Engineer: The target is a UspA domain-containing protein from Chloroflexota.

Target sequence: MRILGCLDGTNSEQIQQAIATLVNNHEAVIGLIYVIDSGPRDEIGRKRSQLLRPLRASGQQEERIEAAEIAAAQDIFYEGKRGLAGAETLQRQGRPELEIVNTAAAWNADLIVIGTRSFQHLAPAIGPKSVGHVARFVLDHAPCPVLLVRPTDHHGFPIVR

Starting minibinder: DDDDDDDYSDDDVEERFYMHLLRLAQIQLRRAARENDRESFDQNMEFVDWILDDSDPSSEAYREFAREVLEEAEEYEEEFRRRQ

The predicted pose of the binder on its target:
């Protein structure tokens, strides 16, 4: 069974614990994917060009951003591999929603394990905005079953209208 | 569909971009502190200053996270001074 865990930089322990629970007694090949997100950078470049308000990043700052992205990925994988010895790391760059589903297909994933949202302060734990764009896209387009992982929170129940 | 409605307005794109940059800086500052690397710490504080100067934040989430990064960085600055 090939399990693809999706790391977002804030959820390594959550993803690792969910996978460890699923792989109770052995026979899984674990892959961990982290996507260096180029979507906002690409989109802001297009929109600022249309508005004649270019991003003020120098070439030195662009190199610093790229180096920081690579270093962050290394730290994220280090945290994600704790307790999952032998996990394969799959670093990608691009739009996370696309890279995840395409990697799942190419890697022959049998299951995708993904959190409800990437890093976001004040995001609701439950409700209409609790599942972010990446997770929604993966649920709609995945080539295999998807396990959505969210924090346990019994507050706000029962749901009322 | 839902993607267009939820995630990609002009203001949301800019905020997502600068939030992403702040997160990168935070990770780098933590690494610099862990490795006792003053030069890397100083370089990444310059990066934070640039991010905050280049951004035009409108949300409380962004401002609160920026505050967290700066407060954490002050703690590391004090640790670097104590090590001398």
């Amino acid at each position: 069974m090939r399990i693809l865990g999706c790391l977002d930089g804030t959820n390594s322990e959550q993803i690792q614990q969910a996978i460890a629970t699923l792989v109770n007694n052995h026979e899984a090949v674990i892959g961990l994917i982290y996507v260096i997100d180029s979507g906002p950078r690409d989109e802001i470049g297009r929109k600022r060009s249309q508005l004649l308000r270019p991003l003020r990043a120098s070439g030195q700052q662009e190199e610093r951003i790229e180096a920081a992205e690579i270093a962050a990925a290394q730290d994220i994988f280090y945290e994600g591999k704790r307790g999952l010895a032998g996990a394969e790391t799959l670093q990608r760059q691009g739009r996370p929603e696309l890279e995840i589903v395409n990697t799942a297909a190419a890697w022959n994933a049998d299951l995708i394990v993904i959190g409800t949202r990437s890093f976001q302060h004040l995001a609701p734990a439950i409700g209409p905005k609790s599942v972010g764009h990446v997770a929604r896209f993966v649920l709609d387009h995945a080539p295999c079953p998807v396990l959505l992982v969210r924090p346990t929170d019994h507050h706000g129940f029962p749901i009322v209208r | 569909d839902d993607d267009d409605d939820d995630d990609y307005s002009d203001d949301d794109v800019e905020e997502r971009f600068y939030m992403h940059l702040l997160r990168l800086a935070q990770i780098q500052l933590r690494r610099a502190a862990r490795e006792n690397d003053r030069e890397s710490f100083d370089q990444n504080m310059e990066f934070v200053d640039w991010i905050l100067d280049d951004s035009d934040p409108s949300s409380e989430a962004y401002r609160e996270f920026a505050r967290e990064v700066l407060e954490e960085a002050e703690e590391y600055e004090e640790e670097f001074r104590r090590r001398q």

Analyst: All structures and binding effects here are computed predictions, not laboratory measurements.

Engineer: Before I put the binder substitutions Ser9 to Ala and Glu68 to Ile on the order sheet, do they hurt binding?

Analyst: No, the pair is predicted to be essentially neutral. Loop residue Ser9 only grazes the target's Lys47, as Glu68 in helix 3 does its His121. Neither replacement keeps a steady contact, and binder Asp10 loses its salt bridge to Lys47, so these links seem dispensable. The starting design remains the template.

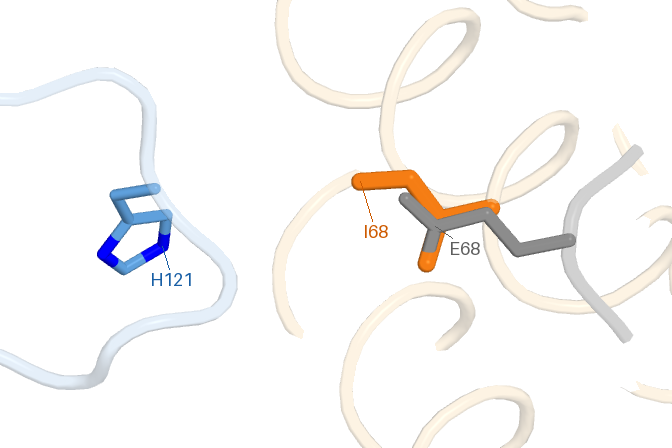
Glu68 to Ile near target His121, with the old side chain gray, the new one orange and target residues blue. These views use one predicted model apiece and draw its polar contacts as dashes; the text counts only contacts that most of the models share.

Engineer: Is the variant with Asp3 to His and Arg16 to Met a weaker or stronger partner?

Analyst: Apparently neither, by prediction. Loop residue Asp3 has no steady partner, while His3 rests against the target's His133 and Arg136. In helix 1, Met16 gives up arginine's salt bridge to target Asp37 and contact with Pro40, and merely brushes Phe119. Gain and loss may cancel, or both may be small.

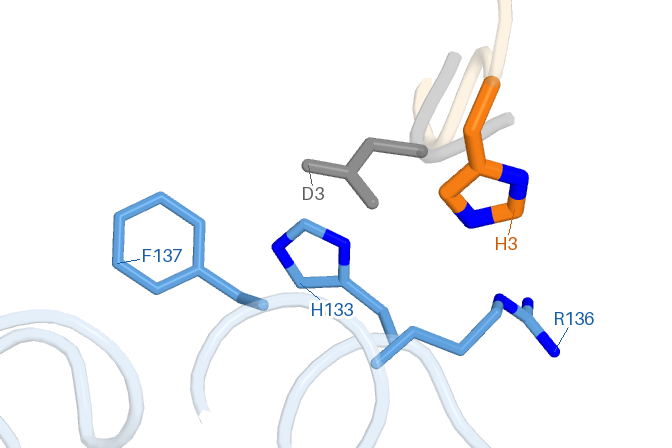
Asp3 to His with target His133, Arg136 and Phe137.

Engineer: What is the expected outcome of Glu68 to Arg?

Analyst: Likely comparable to the template. Arginine turns a glancing contact with target His121 into a hydrogen bond. Elsewhere, binder Arg34 gains a salt bridge to target Glu79, while binder Asp10 loses its own. Neither isoleucine nor arginine is kept at 68.

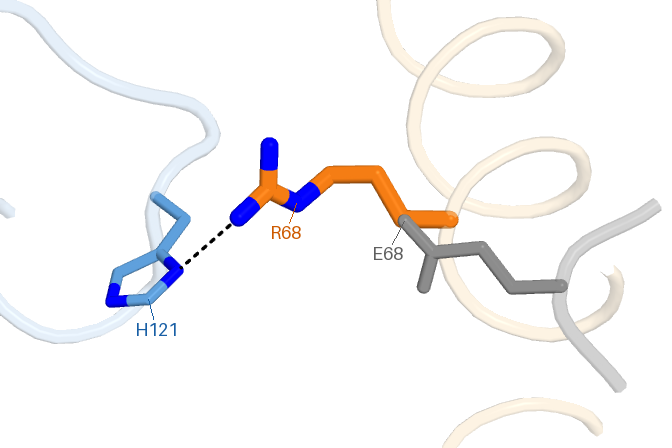
Glu68 to Arg beside target His121.

Engineer: True or false: Phe47 to Trp would cost the binder some binding.

Analyst: False; it is predicted to gain. In helix 2, phenylalanine lies against the target's Arg64 and Ile65. Tryptophan keeps both and reaches Ala68, and binder Phe17 now meets Ile65 too. The larger ring probably covers this mostly nonpolar patch more fully. This variant becomes the template.

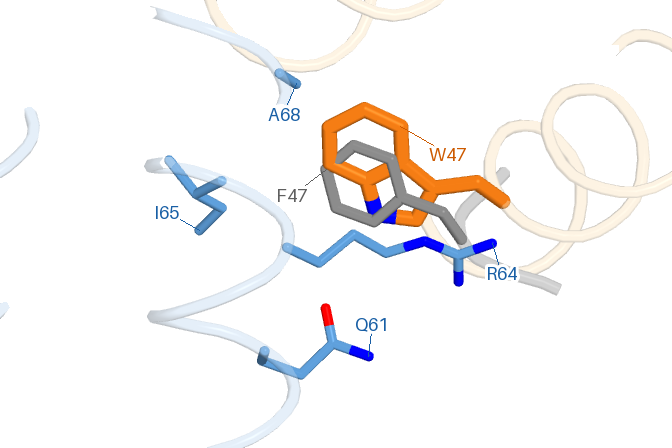
Phe47 to Trp with target Gln61, Arg64, Ile65 and Ala68.

Engineer: Would Asp3 to Glu with Glu60 to Tyr be preferred over the template?

Analyst: No, neither is predicted to bind better. Position 3 stays unengaged with either acid. In helix 3, tyrosine reaches target Leu122 where glutamate has no steady contact, but that apparently adds little.

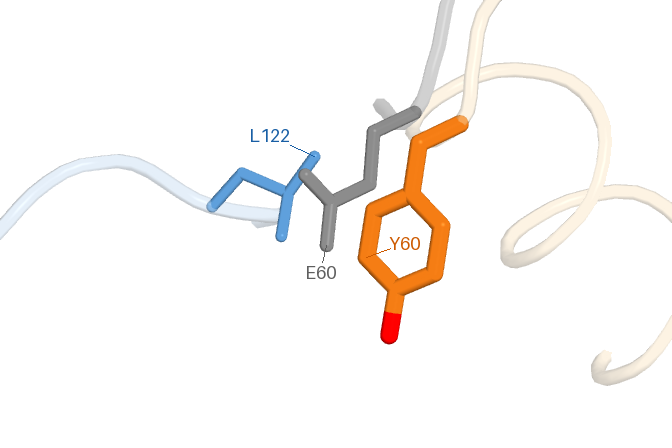
Glu60 to Tyr beside target Leu122.

Engineer: Before I order Leu24 to Trp, does it hurt binding?

Analyst: Yes, predicted binding suffers badly. Leu24, in helix 1, sits against the target's Ala68 and Glu69. With tryptophan, the binder cannot be placed reliably, so the new contacts are unknown. The likeliest explanation is that the ring is too bulky for the space between the helices.

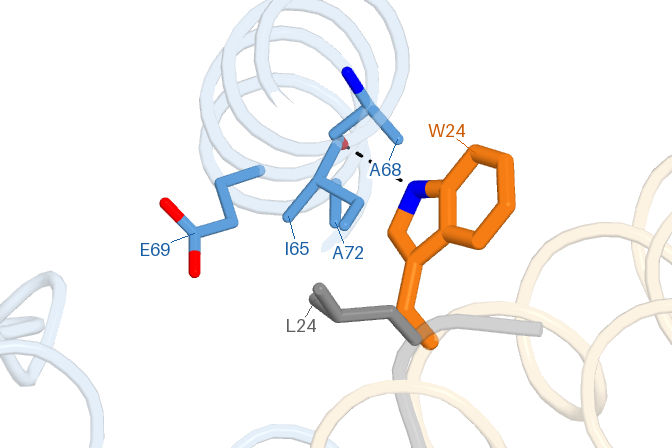
Leu24 to Trp with target Ile65, Ala68, Glu69 and Ala72.

Engineer: Do Phe17 to Gly and Glu64 to Asn make a weaker or stronger partner?

Analyst: Much weaker, the prediction suggests. Phe17, in helix 1, nestles against the target's Arg41, Ile44 and Ile65, whereas glycine only skims Pro40 and Ile44. In helix 3, Asn64 drops glutamate's contact with target His121. The binder shifts, and its Val13 and Glu14 leave Ile44. I suspect the missing ring, along with glycine's poor fit in helices, but the trial cannot separate the substitutions.

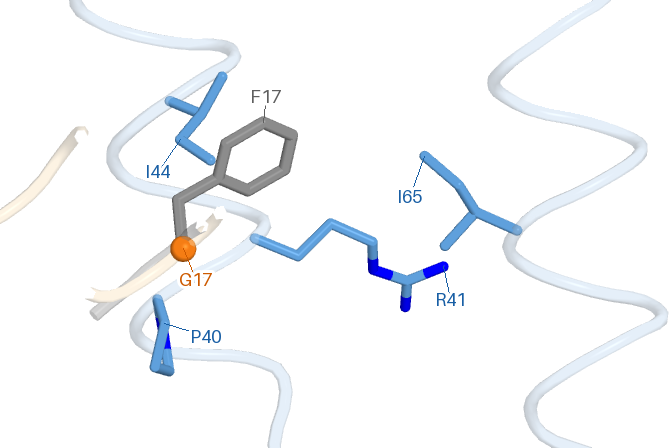
Phe17 to Gly with target Pro40, Arg41, Ile44 and Ile65.

Engineer: Give me the expected outcome of Arg23 to Phe with Gln43 to Ser.

Analyst: Likely a large improvement. In helix 1, Arg23 touches target Thr10, while Phe23 settles against Gly9 and Phe119, plausibly a better setting for an aromatic ring than a charge. In helix 2, Ser43 keeps the backbone hydrogen bond to target Arg64 and adds one from its side chain. Binder Asn44 also bonds to Arg64, and binder His20 and Ile27 reach the target's Pro40 and Ile76, respectively. The credit belongs to the pair, and both enter the template.

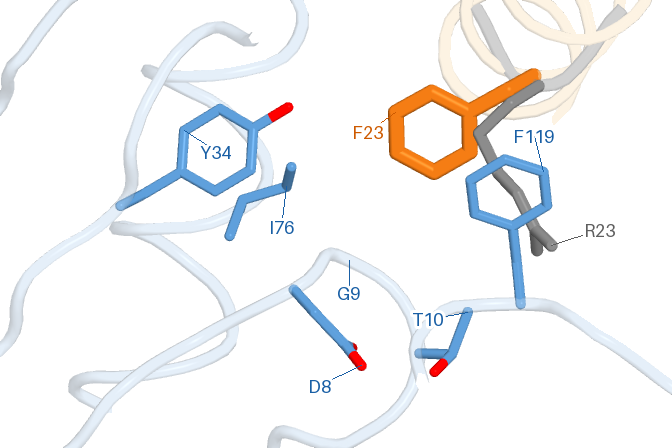
Arg23 to Phe with target Asp8, Gly9, Thr10, Tyr34, Ile76 and Phe119.

Engineer: True or false: Phe17 to Tyr would cost some binding.

Analyst: False; predicted binding is retained. Tyrosine still meets the target's Arg41, Ile44 and Ile65, though no longer Leu55. Taken with the glycine variant, this suggests the ring matters and a hydroxyl is tolerated. Phenylalanine stays.

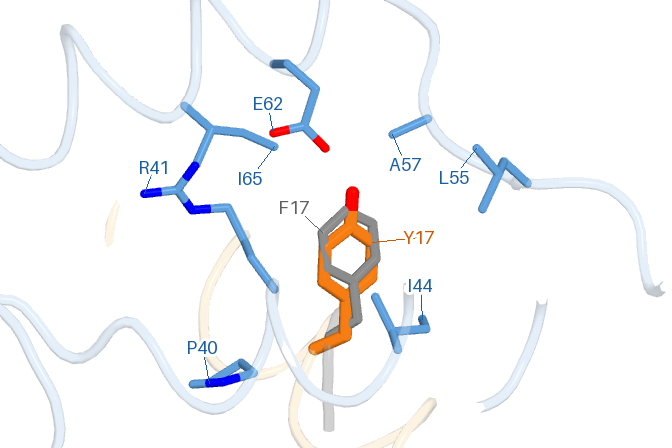
Phe17 to Tyr with target Pro40, Arg41, Ile44, Leu55, Ala57, Glu62 and Ile65.

Engineer: Would Asp54 to Glu be preferred over the template?

Analyst: No, they are predicted to bind about equally. Asp54, in helix 2, forms a salt bridge with target Arg56. The longer glutamate still touches Arg56, but trades that bridge for a hydrogen bond from its backbone to target Arg53. The binder shifts, with no clear net effect.

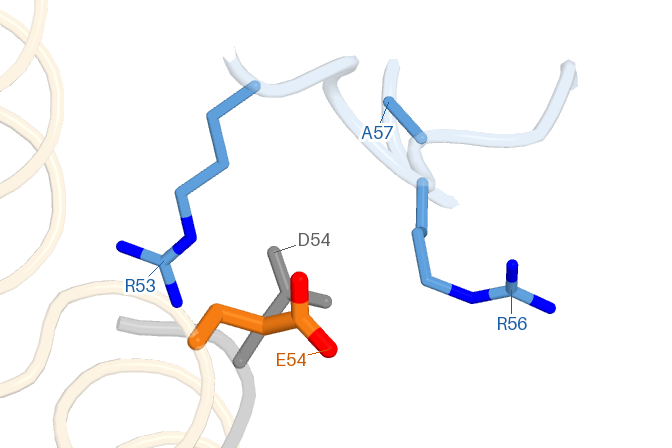
Asp54 to Glu with target Arg53, Arg56 and Ala57.

Engineer: Before Arg31 to Lys and Ser40 to Ala go on the order sheet, do they hurt binding?

Analyst: No, they are essentially neutral in the model. In helix 1, lysine leans on target Asp75 as arginine does, preserving a positive charge near the acid. Position 40, in helix 2, has no lasting target contact either way.

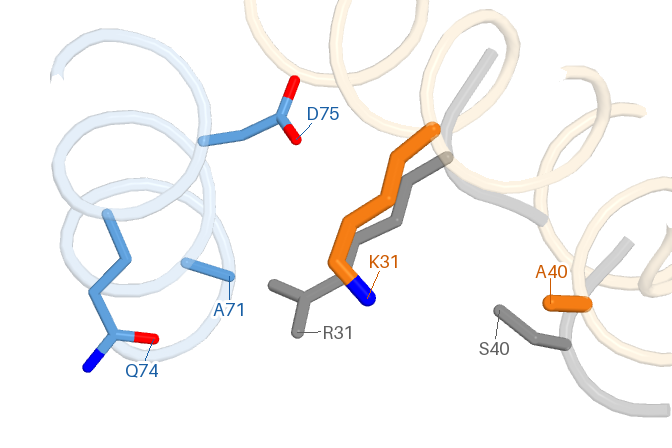
Arg31 to Lys and Ser40 to Ala, with target Ala71, Gln74 and Asp75.

Engineer: Is the Val13 to Leu variant a weaker or stronger partner?

Analyst: Neither, as modelled. Val13, in helix 1, contacts the target's Glu43, Ile44 and Lys47. Leucine keeps Glu43 and swaps the others for Pro40, which binder His20 no longer touches. The extra carbon seems to redistribute the packing without improving it.

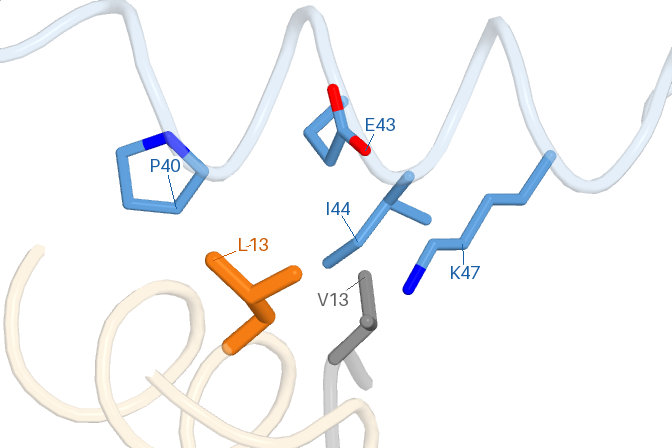
Val13 to Leu with target Pro40, Glu43, Ile44 and Lys47.

Engineer: What outcome is expected for Tyr8 to Glu?

Analyst: Likely on a par with the template, where this loop tyrosine has no steady contact. Glutamate's backbone hydrogen-bonds to target Lys47, but its charge comes close to the like-charged target Glu43. These may offset each other, or the loop may matter little.

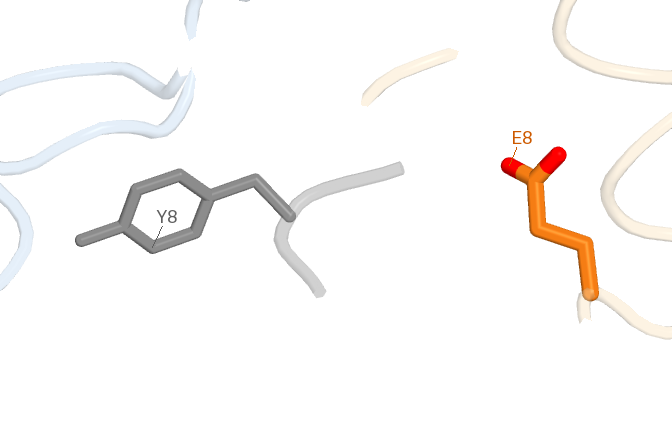
Tyr8 to Glu, with the old binder overlaid on the new pose and no target residue near enough to draw.

Engineer: True or false: Leu24 to Val would cost some binding.

Analyst: True, predicted binding drops. Valine still touches the target's Ala68 and Glu69, but the binder shifts, separating its Phe17 from target Ile65 and its His20 from target Pro40, despite new contacts elsewhere. With tryptophan also faring poorly, I infer that leucine's size and shape set the spacing between the helices. It stays.

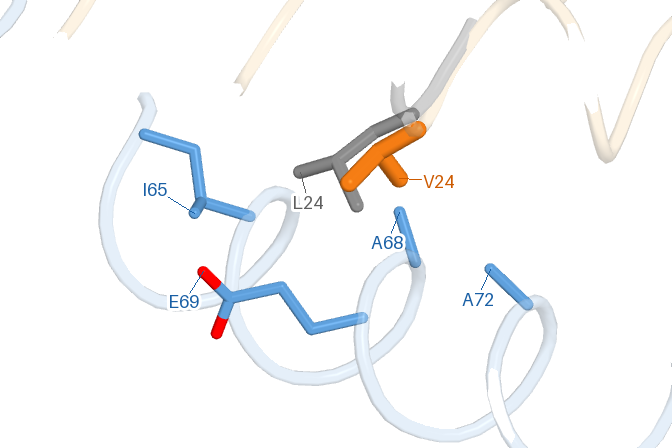
Leu24 to Val with target Ile65, Ala68, Glu69 and Ala72.

Engineer: Would Leu21 to Phe with Ser43 to Gln be preferred over the template?

Analyst: No, the template is predicted to bind far better. In helix 1, Phe21 touches target Ile65 as leucine does, but binder Phe17 loses that contact. Gln43 hardly reaches target Arg64, forfeiting serine's hydrogen bonds. Crowding around Ile65, weaker bonding to Arg64, or both could be responsible.

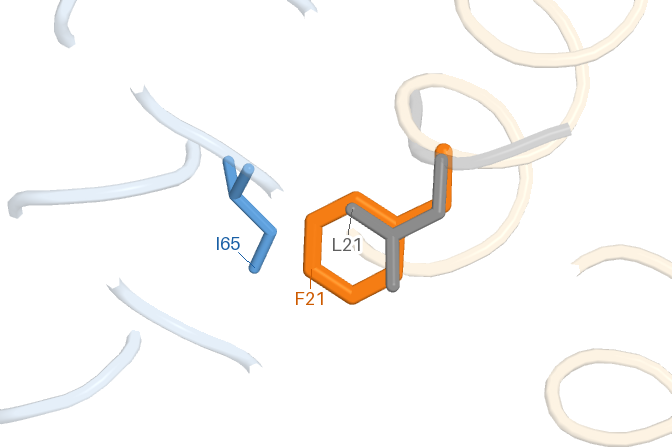
Leu21 to Phe beside target Ile65.

Engineer: Which design is best overall?

Analyst: The template carrying Arg23 to Phe, Gln43 to Ser and Phe47 to Trp. It is predicted to bind far better than the starting design, with a confidently modelled interface.

Final sequence: DDDDDDDYSDDDVEERFYMHLLFLAQIQLRRAARENDRESFDSNMEWVDWILDDSDPSSEAYREFAREVLEEAEEYEEEFRRRQ

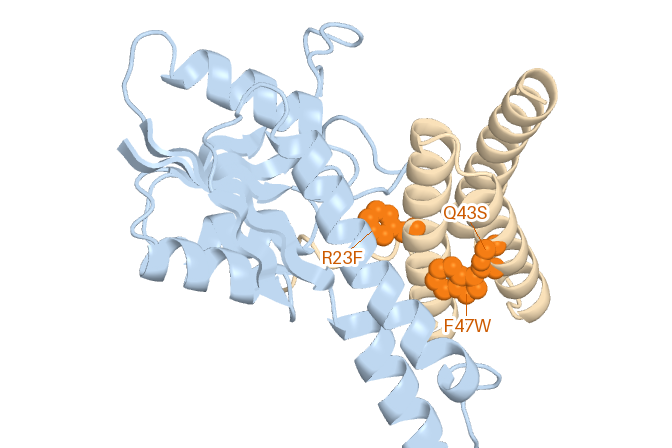
The final complex, with the target pale blue, the binder pale orange and the side chains changed from the start as orange spheres.

Engineer: What does this target want from a binder?

Analyst: The predictions favor close nonpolar packing from helices 1 and 2. That means Phe or Tyr at binder position 17 against the target's Arg41, Ile44 and Ile65, leucine at 24 against its Ala68 and Glu69, and tryptophan at 47 over its Arg64, Ile65 and Ala68. They also favor, as a pair, Phe23 beside target Phe119 and a small, hydrogen-bonding Ser43 beside target Arg64.

Avoid tryptophan or valine at binder position 24. Treat Gly17 and Phe21 as risky, though each appears only alongside another substitution. The changes tried in the N-terminal loop, at binder positions 60 and 68, and among the surrounding salt bridges make little predicted difference.